# Shaping a nanobody against a bacteriophage protein

The target was a bacteriophage protein with this sequence: MGFGVDKIDRQSWLVKFRRAKCQDTLDTMRDAAIRNYEGNIRVIADIVLAHEARETEIEKGMFCRIAR

The starting nanobody, numbered sequentially along its chain, was: QVQLVESGGGLVQAGGSLRLSCAASGFIPSSIYIWWYRQAPGKEREWVAAINLSEDKTWYADSVKGRFTISRDNAKNTVYLQMNSLKPEDTAVYYCNVLVRRPSGRFRNYWGQGTQVTVSA

This is the structural model for those sequences.
């Protein structure tokens, strides 16, 4: 129960995904997250949106690190 | 590679109805989740409806429950969003999103380009 419930929103997933520096690591983290929350459509939707946001940051990280 | 084409958006009066379509190619129907998301100007993108084709289960956001219905046509690889009793606050770009689970357990996620829905008072 504790701290995990409030920390599974879109922003919390983005913070976690920012530990990934490349696409392959990011995709591995996303896959693990979805597996851990299988059947929880609300959480999976937030995982998908956070993953997309981090992909954009990585694509722009060489020249521009503007958060989406 | 999965390609998504949304259609069916347009201008409609409050109280009216629209049916959105998301035609997909190249994915395995029994292993996918499909969402409809929407994004109003100045707001974050939000999910509104989802379907898990392998388990034939559907979900709806509270704001659209009872008004929107997600469904599929197995023969055409097409998912629909029937939107009834439309309100001005439903105005947004609607996006189809497909999450494919491959046999390896790896996922792939695809977005369409979106279709505009405008509901006038």
């Amino acid at each position: 129960m504790g701290f995990g419930v409030d920390k599974i929103d879109r922003q919390s997933w983005l913070v976690k995904f920012r530990r990934a520096k490349c696409q392959d690591t990011l995709d591995t983290m996303r896959d693990a997250a979805i597996r851990n929350y299988e059947g929880n459509i609300r959480v999976i939707a937030d995982i998908v949106l956070a993953h997309e946001a981090r992909e954009t940051e990585i694509e722009k990280g060489m020249f521009c690190r503007i958060a989406r | 590679q999965v390609q998504l084409v949304e259609s069916g958006g347009g201008l409609v009066q409050a109280g009216g109805s629209l049916r959105l379509s998301c035609a997909a190619s190249g994915f395995i129907p029994s292993s996918i989740y499909i969402w409809w998301y929407r994004q109003a100007p100045g707001k974050e993108r939000e999910w509104v409806a989802a379907i898990n084709l392998s388990e034939d289960k559907t979900w709806y956001a509270d704001s659209v429950k009872g008004r929107f219905t997600i469904s599929r046509d197995n023969a055409k690889n097409t998912v629909y969003l029937q939107m009834n009793s439309l309100k001005p606050e439903d105005t947004a770009v609607y996006y189809c999103n497909v999450l494919v689970r491959r046999p390896s357990g790896r996922f792939r996620n695809y977005w369409g380009q979106g279709t505009q829905v405008t509901v006038s008072a």

All structures and binding outcomes here are predictions from modeled complexes, not measurements.

## CDR3 and its CDR1 neighbors

The first variant was Leu99Ser/Gly105Asp/Phe107Leu/Asn109Glu. The binder's Leu99 had rested on target Ile34, while Phe107 lay against target Asp31, Ile34 and Arg35 and made backbone hydrogen bonds to Arg30 and Asp31. Gly105 and Asn109 only grazed the target.

I'd call this set a predicted loser, and the starting design remained the parent. No reliable pose emerged, but shrinking two hydrophobic side chains may have removed useful packing.

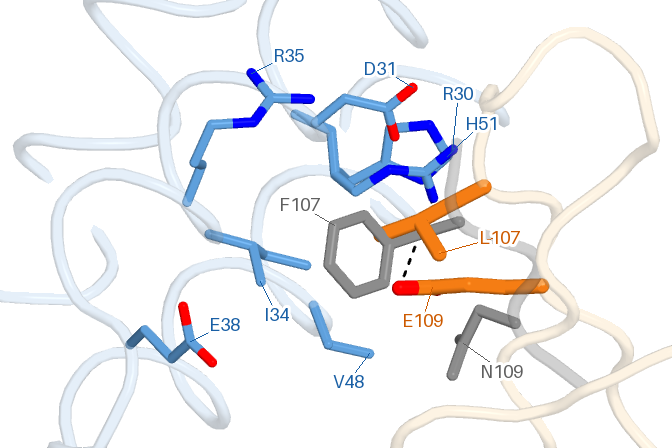
Phe107Leu/Asn109Glu near target Arg30, Asp31, Ile34 and Val48, with old side chains gray, new ones orange and target residues blue. Dashes in these pictures mark polar contacts in a single prediction; the description keeps to bonds found in a majority of the models.

Ser104Leu/Phe107Tyr changed a serine with no stable contact and added a hydroxyl to the ring lying on target Ile34. Predicted affinity was higher, and this variant became the parent.

Tyr107 kept the phenylalanine's contacts and hydrogen-bonded to target Glu38, while the binder's Trp111 gained a hydrogen bond to target Glu52. Leu104 found no partner. The new bonds may have helped, but neither mutation was tested alone.

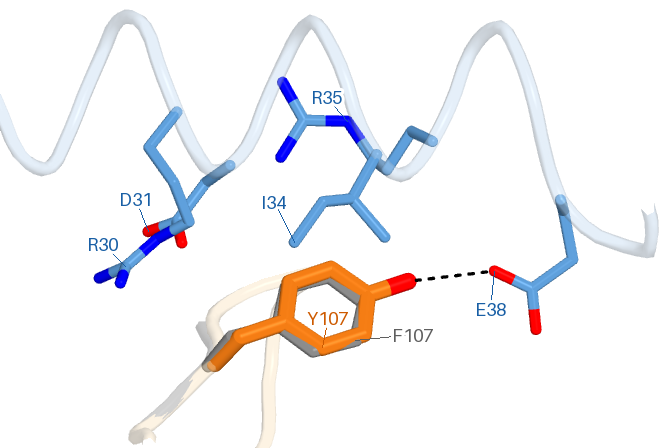
Phe107Tyr beside target Asp31, Ile34, Arg35 and Glu38.

In Ile28Ala/Asn109Thr, the isoleucine had no lasting contact and the asparagine had brushed target Arg30 and Val48. With both mutations in place, the modeled binder plausibly bound about the same, so the parent stayed. Thr109 settled against target Val48 without evident benefit.

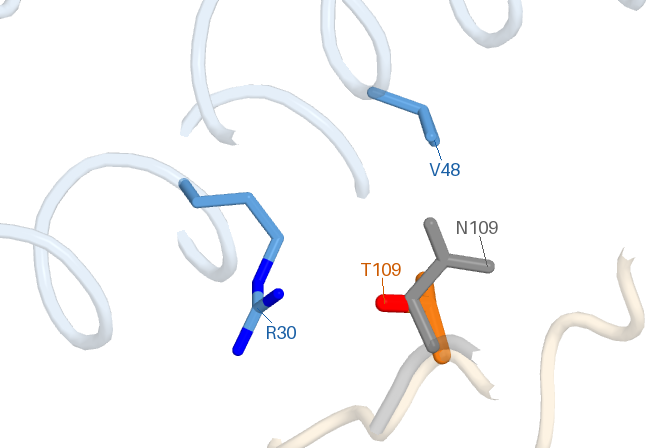
Asn109Thr near target Arg30 and Val48.

Arg108Lys/Asn109Thr paired the same threonine with a swap at an arginine that had no steady partner. Placed in the parent, they left predicted binding about where it was and were not kept. Thr109 only skimmed the target this time. The binder's Trp111 lost its hydrogen bond to target Glu52, suggesting that bond mattered little.

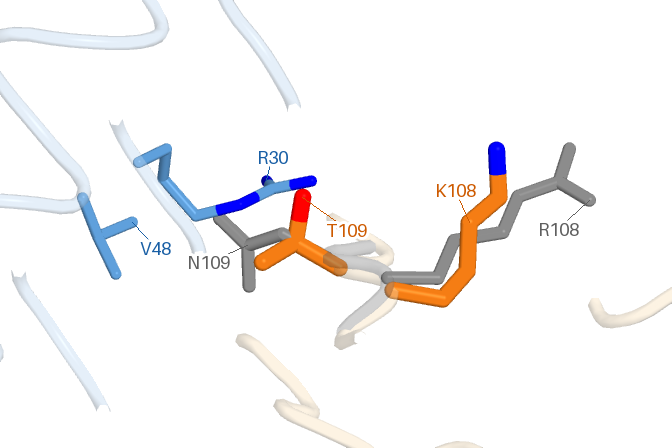
Arg108Lys/Asn109Thr with target Arg30 and Val48.

Next came Tyr33Phe/Leu99Phe/Arg101Ile/Leu104Pro. Tyr33 had leaned on target Ile41 and Ile44 and hydrogen-bonded to the Gly39 backbone. Leu99 touched target Ile34, Arg101 formed a salt bridge with target Glu38, and Leu104 was free.

The combination greatly weakened predicted binding and was dropped. Without a trustworthy pose the cause was uncertain, though isoleucine cannot form a salt bridge and proline may have distorted the loop.

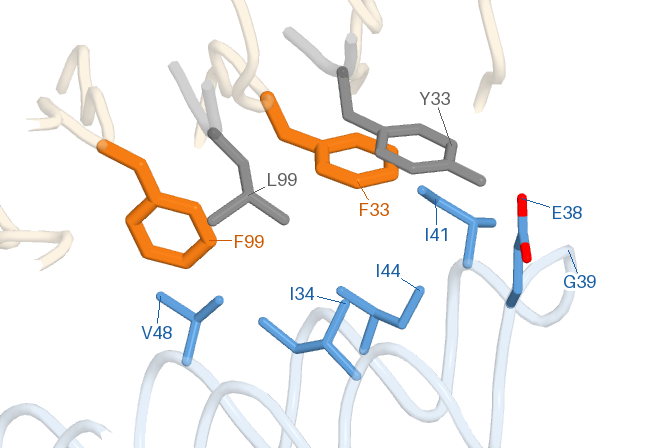
Tyr33Phe/Leu99Phe near target Ile34, Gly39, Ile41 and Ile44.

Tyr33Phe/Gly105Gln/Tyr107Phe/Asn109Ser altered the tyrosines bonded to target Gly39 and Glu38, a glycine with a backbone hydrogen bond to target Arg35, and the lightly engaged asparagine. At a glance, the set seemed to hurt predicted binding, and the parent stood.

Phe33 only grazed target Ile41, Phe107 lost target Arg35 and Glu38, and Ser109 skimmed target Val48. Gln105 both touched and hydrogen-bonded to target Arg35, though giving up glycine may have strained the loop.

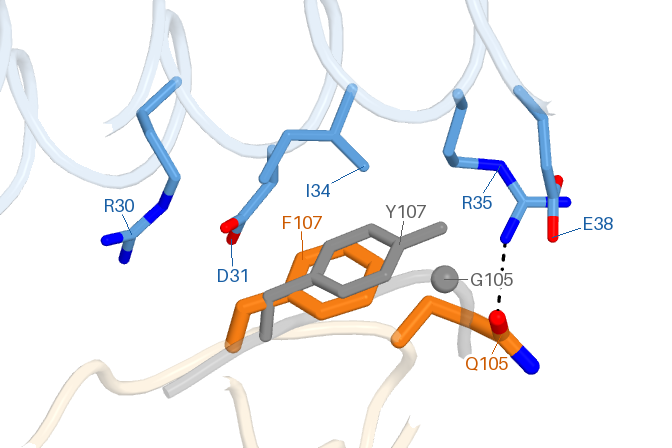
Gly105Gln/Tyr107Phe beside target Ile34, Arg35 and Glu38.

Ile32Tyr/Tyr33Ser/Tyr107Phe/Asn109Thr replaced the same tyrosines and asparagine, plus an isoleucine that had brushed target Glu38. I'd call it a winner for predicted binding, and it became the parent.

Neither Tyr32 nor Ser33 held a target contact. Phe107 kept its backbone bonds and its packing against target Asp31 and Ile34, and Thr109 grazed target Arg30. Elsewhere, the binder's Asp62 gained a salt bridge to target Arg42, Ala50 eased off target Ile41, and Trp111 lost its hydrogen bond. The nanobody may have seated itself differently, but the contacts did not clearly explain the gain.

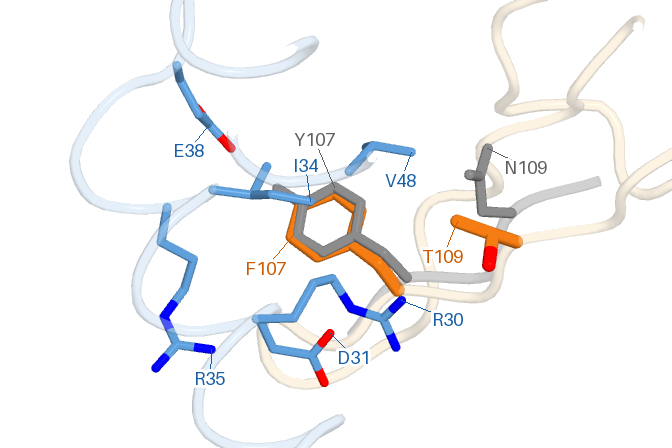
Tyr107Phe/Asn109Thr near target Arg30, Asp31, Ile34 and Val48.

## CDR3 along the target's Arg30 to Glu38 stretch

In Asn52Asp/Arg101Lys/Phe107Gln/Arg108Lys, only two of the old residues had steady partners: Arg101 paired with target Glu38, and Phe107 covered target Asp31 and Ile34. Predicted affinity was far lower than the parent's, and the variant was discarded.

Lys101 scarcely reached Glu38. Gln107 retained target Arg30 and Ile34 but lost Asp31, which the binder's Arg106 now lay against, along with target Asp27. Losing both the aromatic ring and the salt bridge was the likely cost.

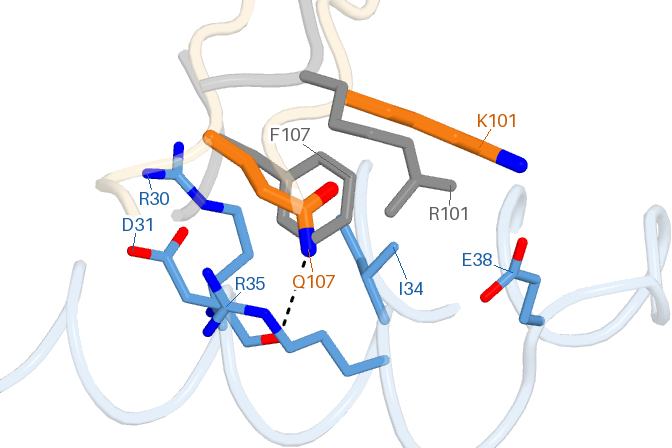
Arg101Lys/Phe107Gln beside target Asp31, Ile34 and Glu38.

Leu99Phe/Gly105Ser enlarged the leucine on target Ile34 and the glycine bonded to target Arg35. With these in place, the modeled binder plausibly bound worse, so neither was kept.

Phe99 still met Ile34, but Ser105 lost the backbone bond and the binder's Trp111 came off target Val48. New contacts from Arg106 to target Asp27 and from Phe107 to target Arg35 did not compensate. Either larger side chain may have displaced the loop.

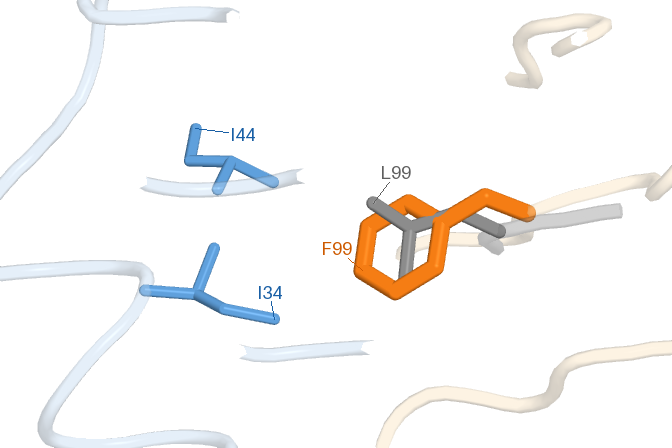
Leu99Phe near target Ile34 and Ile44.

Asn97Ser/Arg101Met/Arg106Gln/Thr109Glu changed the partner of target Glu38 and residues that had lightly touched target Val48, Asp31 and Arg30. Placed in the parent, the set shifted predicted binding sharply for the worse and was rejected.

There was no dependable pose to inspect. Removing two positive charges and adding a negative one probably suited the target's acidic Asp31 and Glu38 poorly.

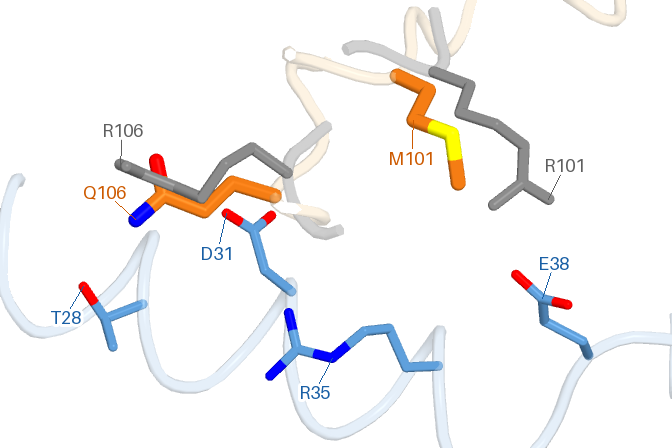
Arg101Met/Arg106Gln laid onto the parent's pose, near target Asp31, Arg35 and Glu38.

## CDR2 at target Ile41, CDR3 at target Glu38

Trp59Phe/Arg101His altered the ring resting on target Ile41 and the arginine paired with target Glu38. The effect was to weaken predicted binding, and the parent stayed. Phe59 still reached Ile41, but His101, shorter and mostly uncharged, held no contact. The missing salt bridge was a likely cause, though the smaller ring may have contributed.

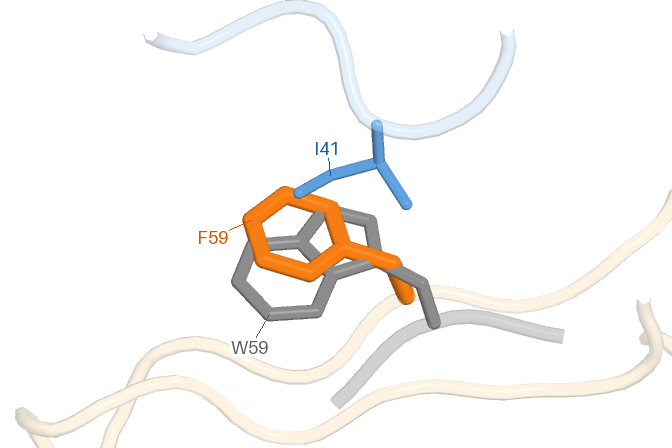
Trp59Phe beside target Ile41.

Arg102Leu/Phe107Tyr replaced an unengaged arginine and returned the hydroxyl to the ring on target Asp31 and Ile34. The pair seemed neutral for predicted binding and was not adopted. Tyr107 again hydrogen-bonded to target Glu38, suggesting that in this parent the ring mattered more than its hydroxyl.

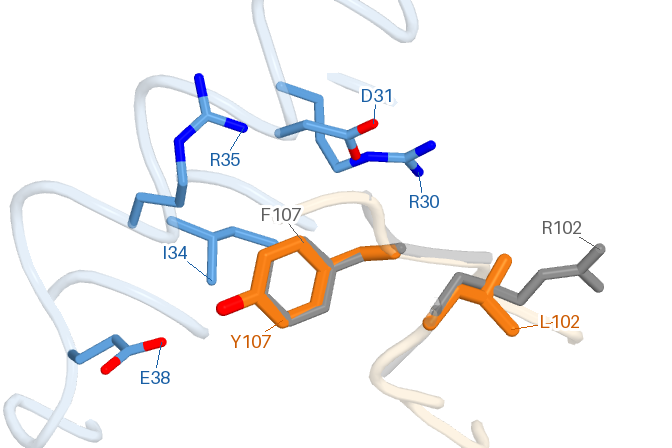
Arg102Leu/Phe107Tyr with target Asp31, Ile34 and Glu38.

Ala50Gly/Arg101Ile/Gly105Thr/Phe107Tyr combined that tyrosine with changes to an alanine grazing target Ile41 and to the partners of target Glu38 and Arg35. I'd call it a predicted loser by a wide margin, and it was dropped.

Gly50 and Ile101 had no stable contacts, Thr105 only brushed target Asp31, and Tyr107 kept the ring's contacts without bonding to Glu38. The binder's Arg106 met target Asp27 and Trp111 left target Val48, as in the Ser105 variant. A shifted loop and a lost salt bridge could together explain the fall.

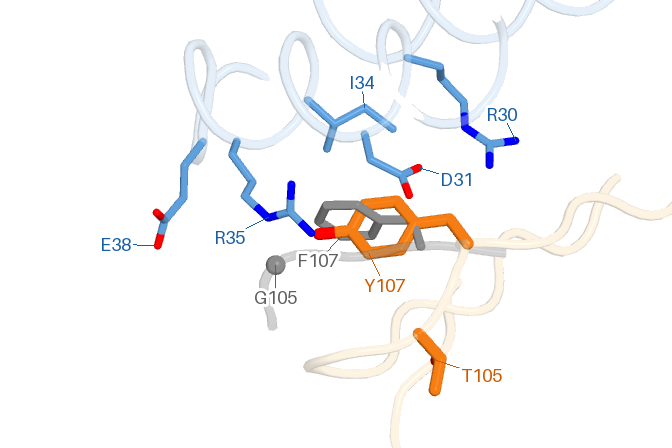
Gly105Thr/Phe107Tyr near target Asp31, Ile34 and Arg35.

In Trp59Val/Arg106Asn, the tryptophan had covered target Ile41 and the arginine had just reached target Asp31. Predicted affinity came out far lower, leaving the parent in place.

Val59 touched target Ile41 and Arg42, and Asn106 skimmed target Asp31 and Arg35. However, the binder's Trp47 lost target Ile41, and Asp62 lost its salt bridge to target Arg42. The bulk of Trp59 may have supported that whole patch.

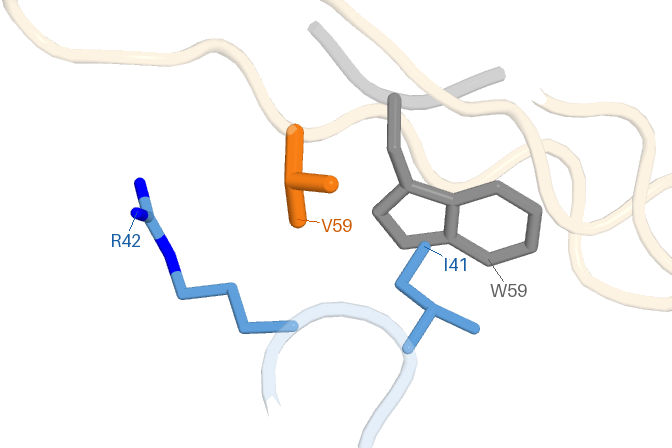
Trp59Val beside target Ile41 and Arg42.

## The CDR1, CDR2 and CDR3 loops

Ser31Asp/Ile34Val changed two of the binder's CDR1 residues, neither in steady contact with the target. With both in place, the modeled binder plausibly bound about as before, and the parent was retained. The new side chains were equally unengaged, which probably explained the result.

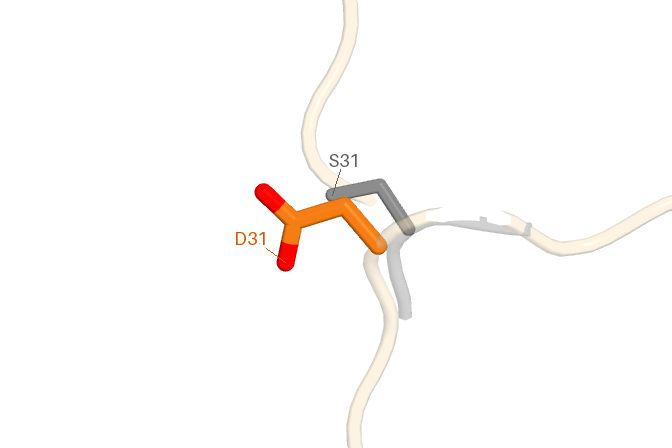
The binder's Ser31Asp, with no target residue close enough to draw.

Asn52Ser/Leu53Ile/Lys57Glu/Arg102Leu also replaced residues without lasting target contacts. Placed in the parent, the set left predicted binding essentially unchanged and was not kept. None gained a partner, so losing positive charge appeared tolerable away from the contact surface.

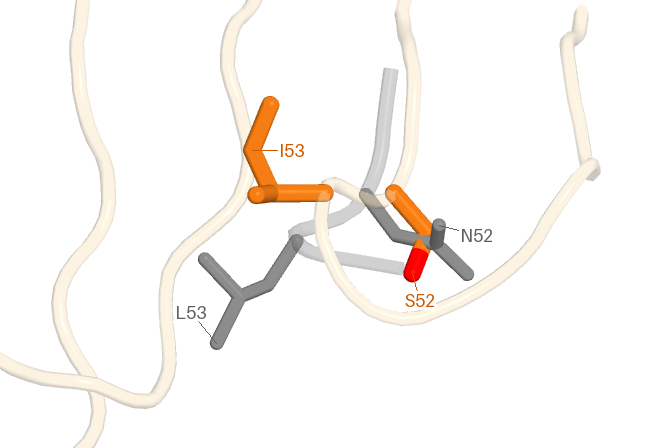
Asn52Ser/Leu53Ile, with no target residue close enough to draw.

Ile28Ala/Pro29Ser/Ser31Asp/Arg101Lys altered three noncontacting CDR1 residues and the arginine paired with target Glu38. The mutations left predicted binding much as it was, and the parent stayed.

The three CDR1 positions remained free, and this time Lys101 held the salt bridge. Lysine could apparently stand in for arginine, provided it still reached Glu38.

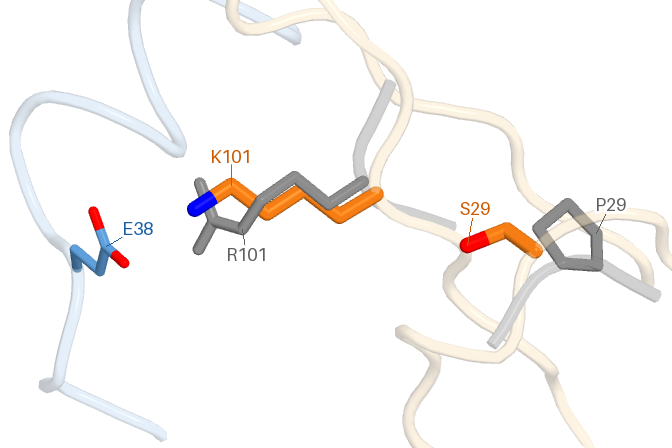
Pro29Ser/Arg101Lys with target Glu38.

In Asn97Phe/Arg106Asn, the old residues had grazed target Val48 and Asp31, respectively. The pair seemed binding-neutral in the prediction and was not carried forward.

Phe97 pressed against Val48, Asn106 stayed peripheral, and the binder's Tyr37 gained a hydrogen bond to the backbone of target Ala45. Tolerance of Arg106Asn here pointed toward Trp59Val as the earlier problem, although Phe97 could have masked a cost.

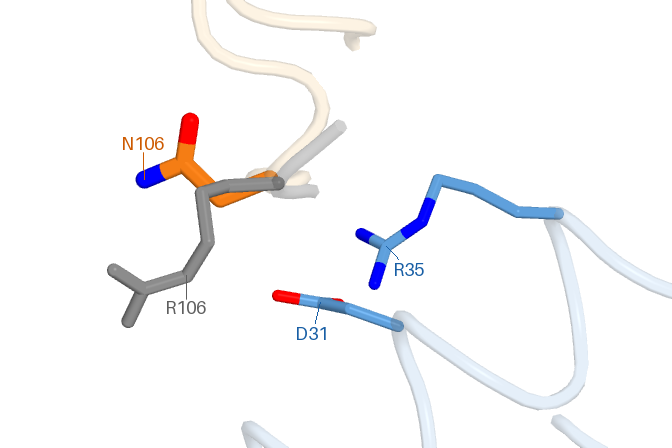
Arg106Asn near target Asp31 and Arg35.

## The whole interface

The best design carried Ile32Tyr/Tyr33Ser/Ser104Leu/Asn109Thr, with position 107 back at phenylalanine. It was predicted to bind far better than the start, with moderate confidence in the modeled interface.

Its sequence was: QVQLVESGGGLVQAGGSLRLSCAASGFIPSSYSIWWYRQAPGKEREWVAAINLSEDKTWYADSVKGRFTISRDNAKNTVYLQMNSLKPEDTAVYYCNVLVRRPLGRFRTYWGQGTQVTVSA

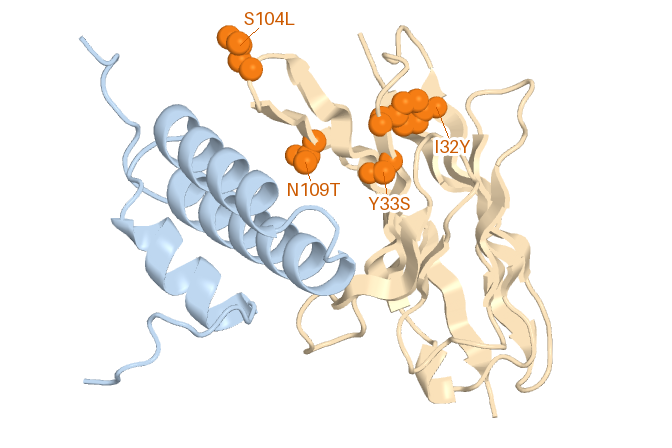
The final complex, with the target pale blue, the binder pale orange and side chains that differ from the start as orange spheres.

The predictions favored a broad aromatic surface over the target's helix from Ile41 to Glu52, supplied by the binder's Trp35, Tyr37, Trp47, Trp59 and Trp111. Around it, the binder's Glu44, Arg45 and Asp62 paired with target Arg10, Glu52 and Arg42, respectively. Of these binder residues only Trp59 was mutated, and both variants that shrank it fared worse.

In CDR3, they favored leucine at 99 against target Ile34, a positive side chain at 101 that reached target Glu38, glycine at 105 beside target Arg35, and phenylalanine or tyrosine at 107 over target Asp31 and Ile34. These preferences are inferences, since every variant combined mutations.

The predictions argued against breaking the salt bridge at 101, replacing Leu99 or Gly105, removing the ring at 107, or placing glutamate at 109. Changes confined to noncontacting positions did little, and an extra contact was no guarantee of better predicted binding.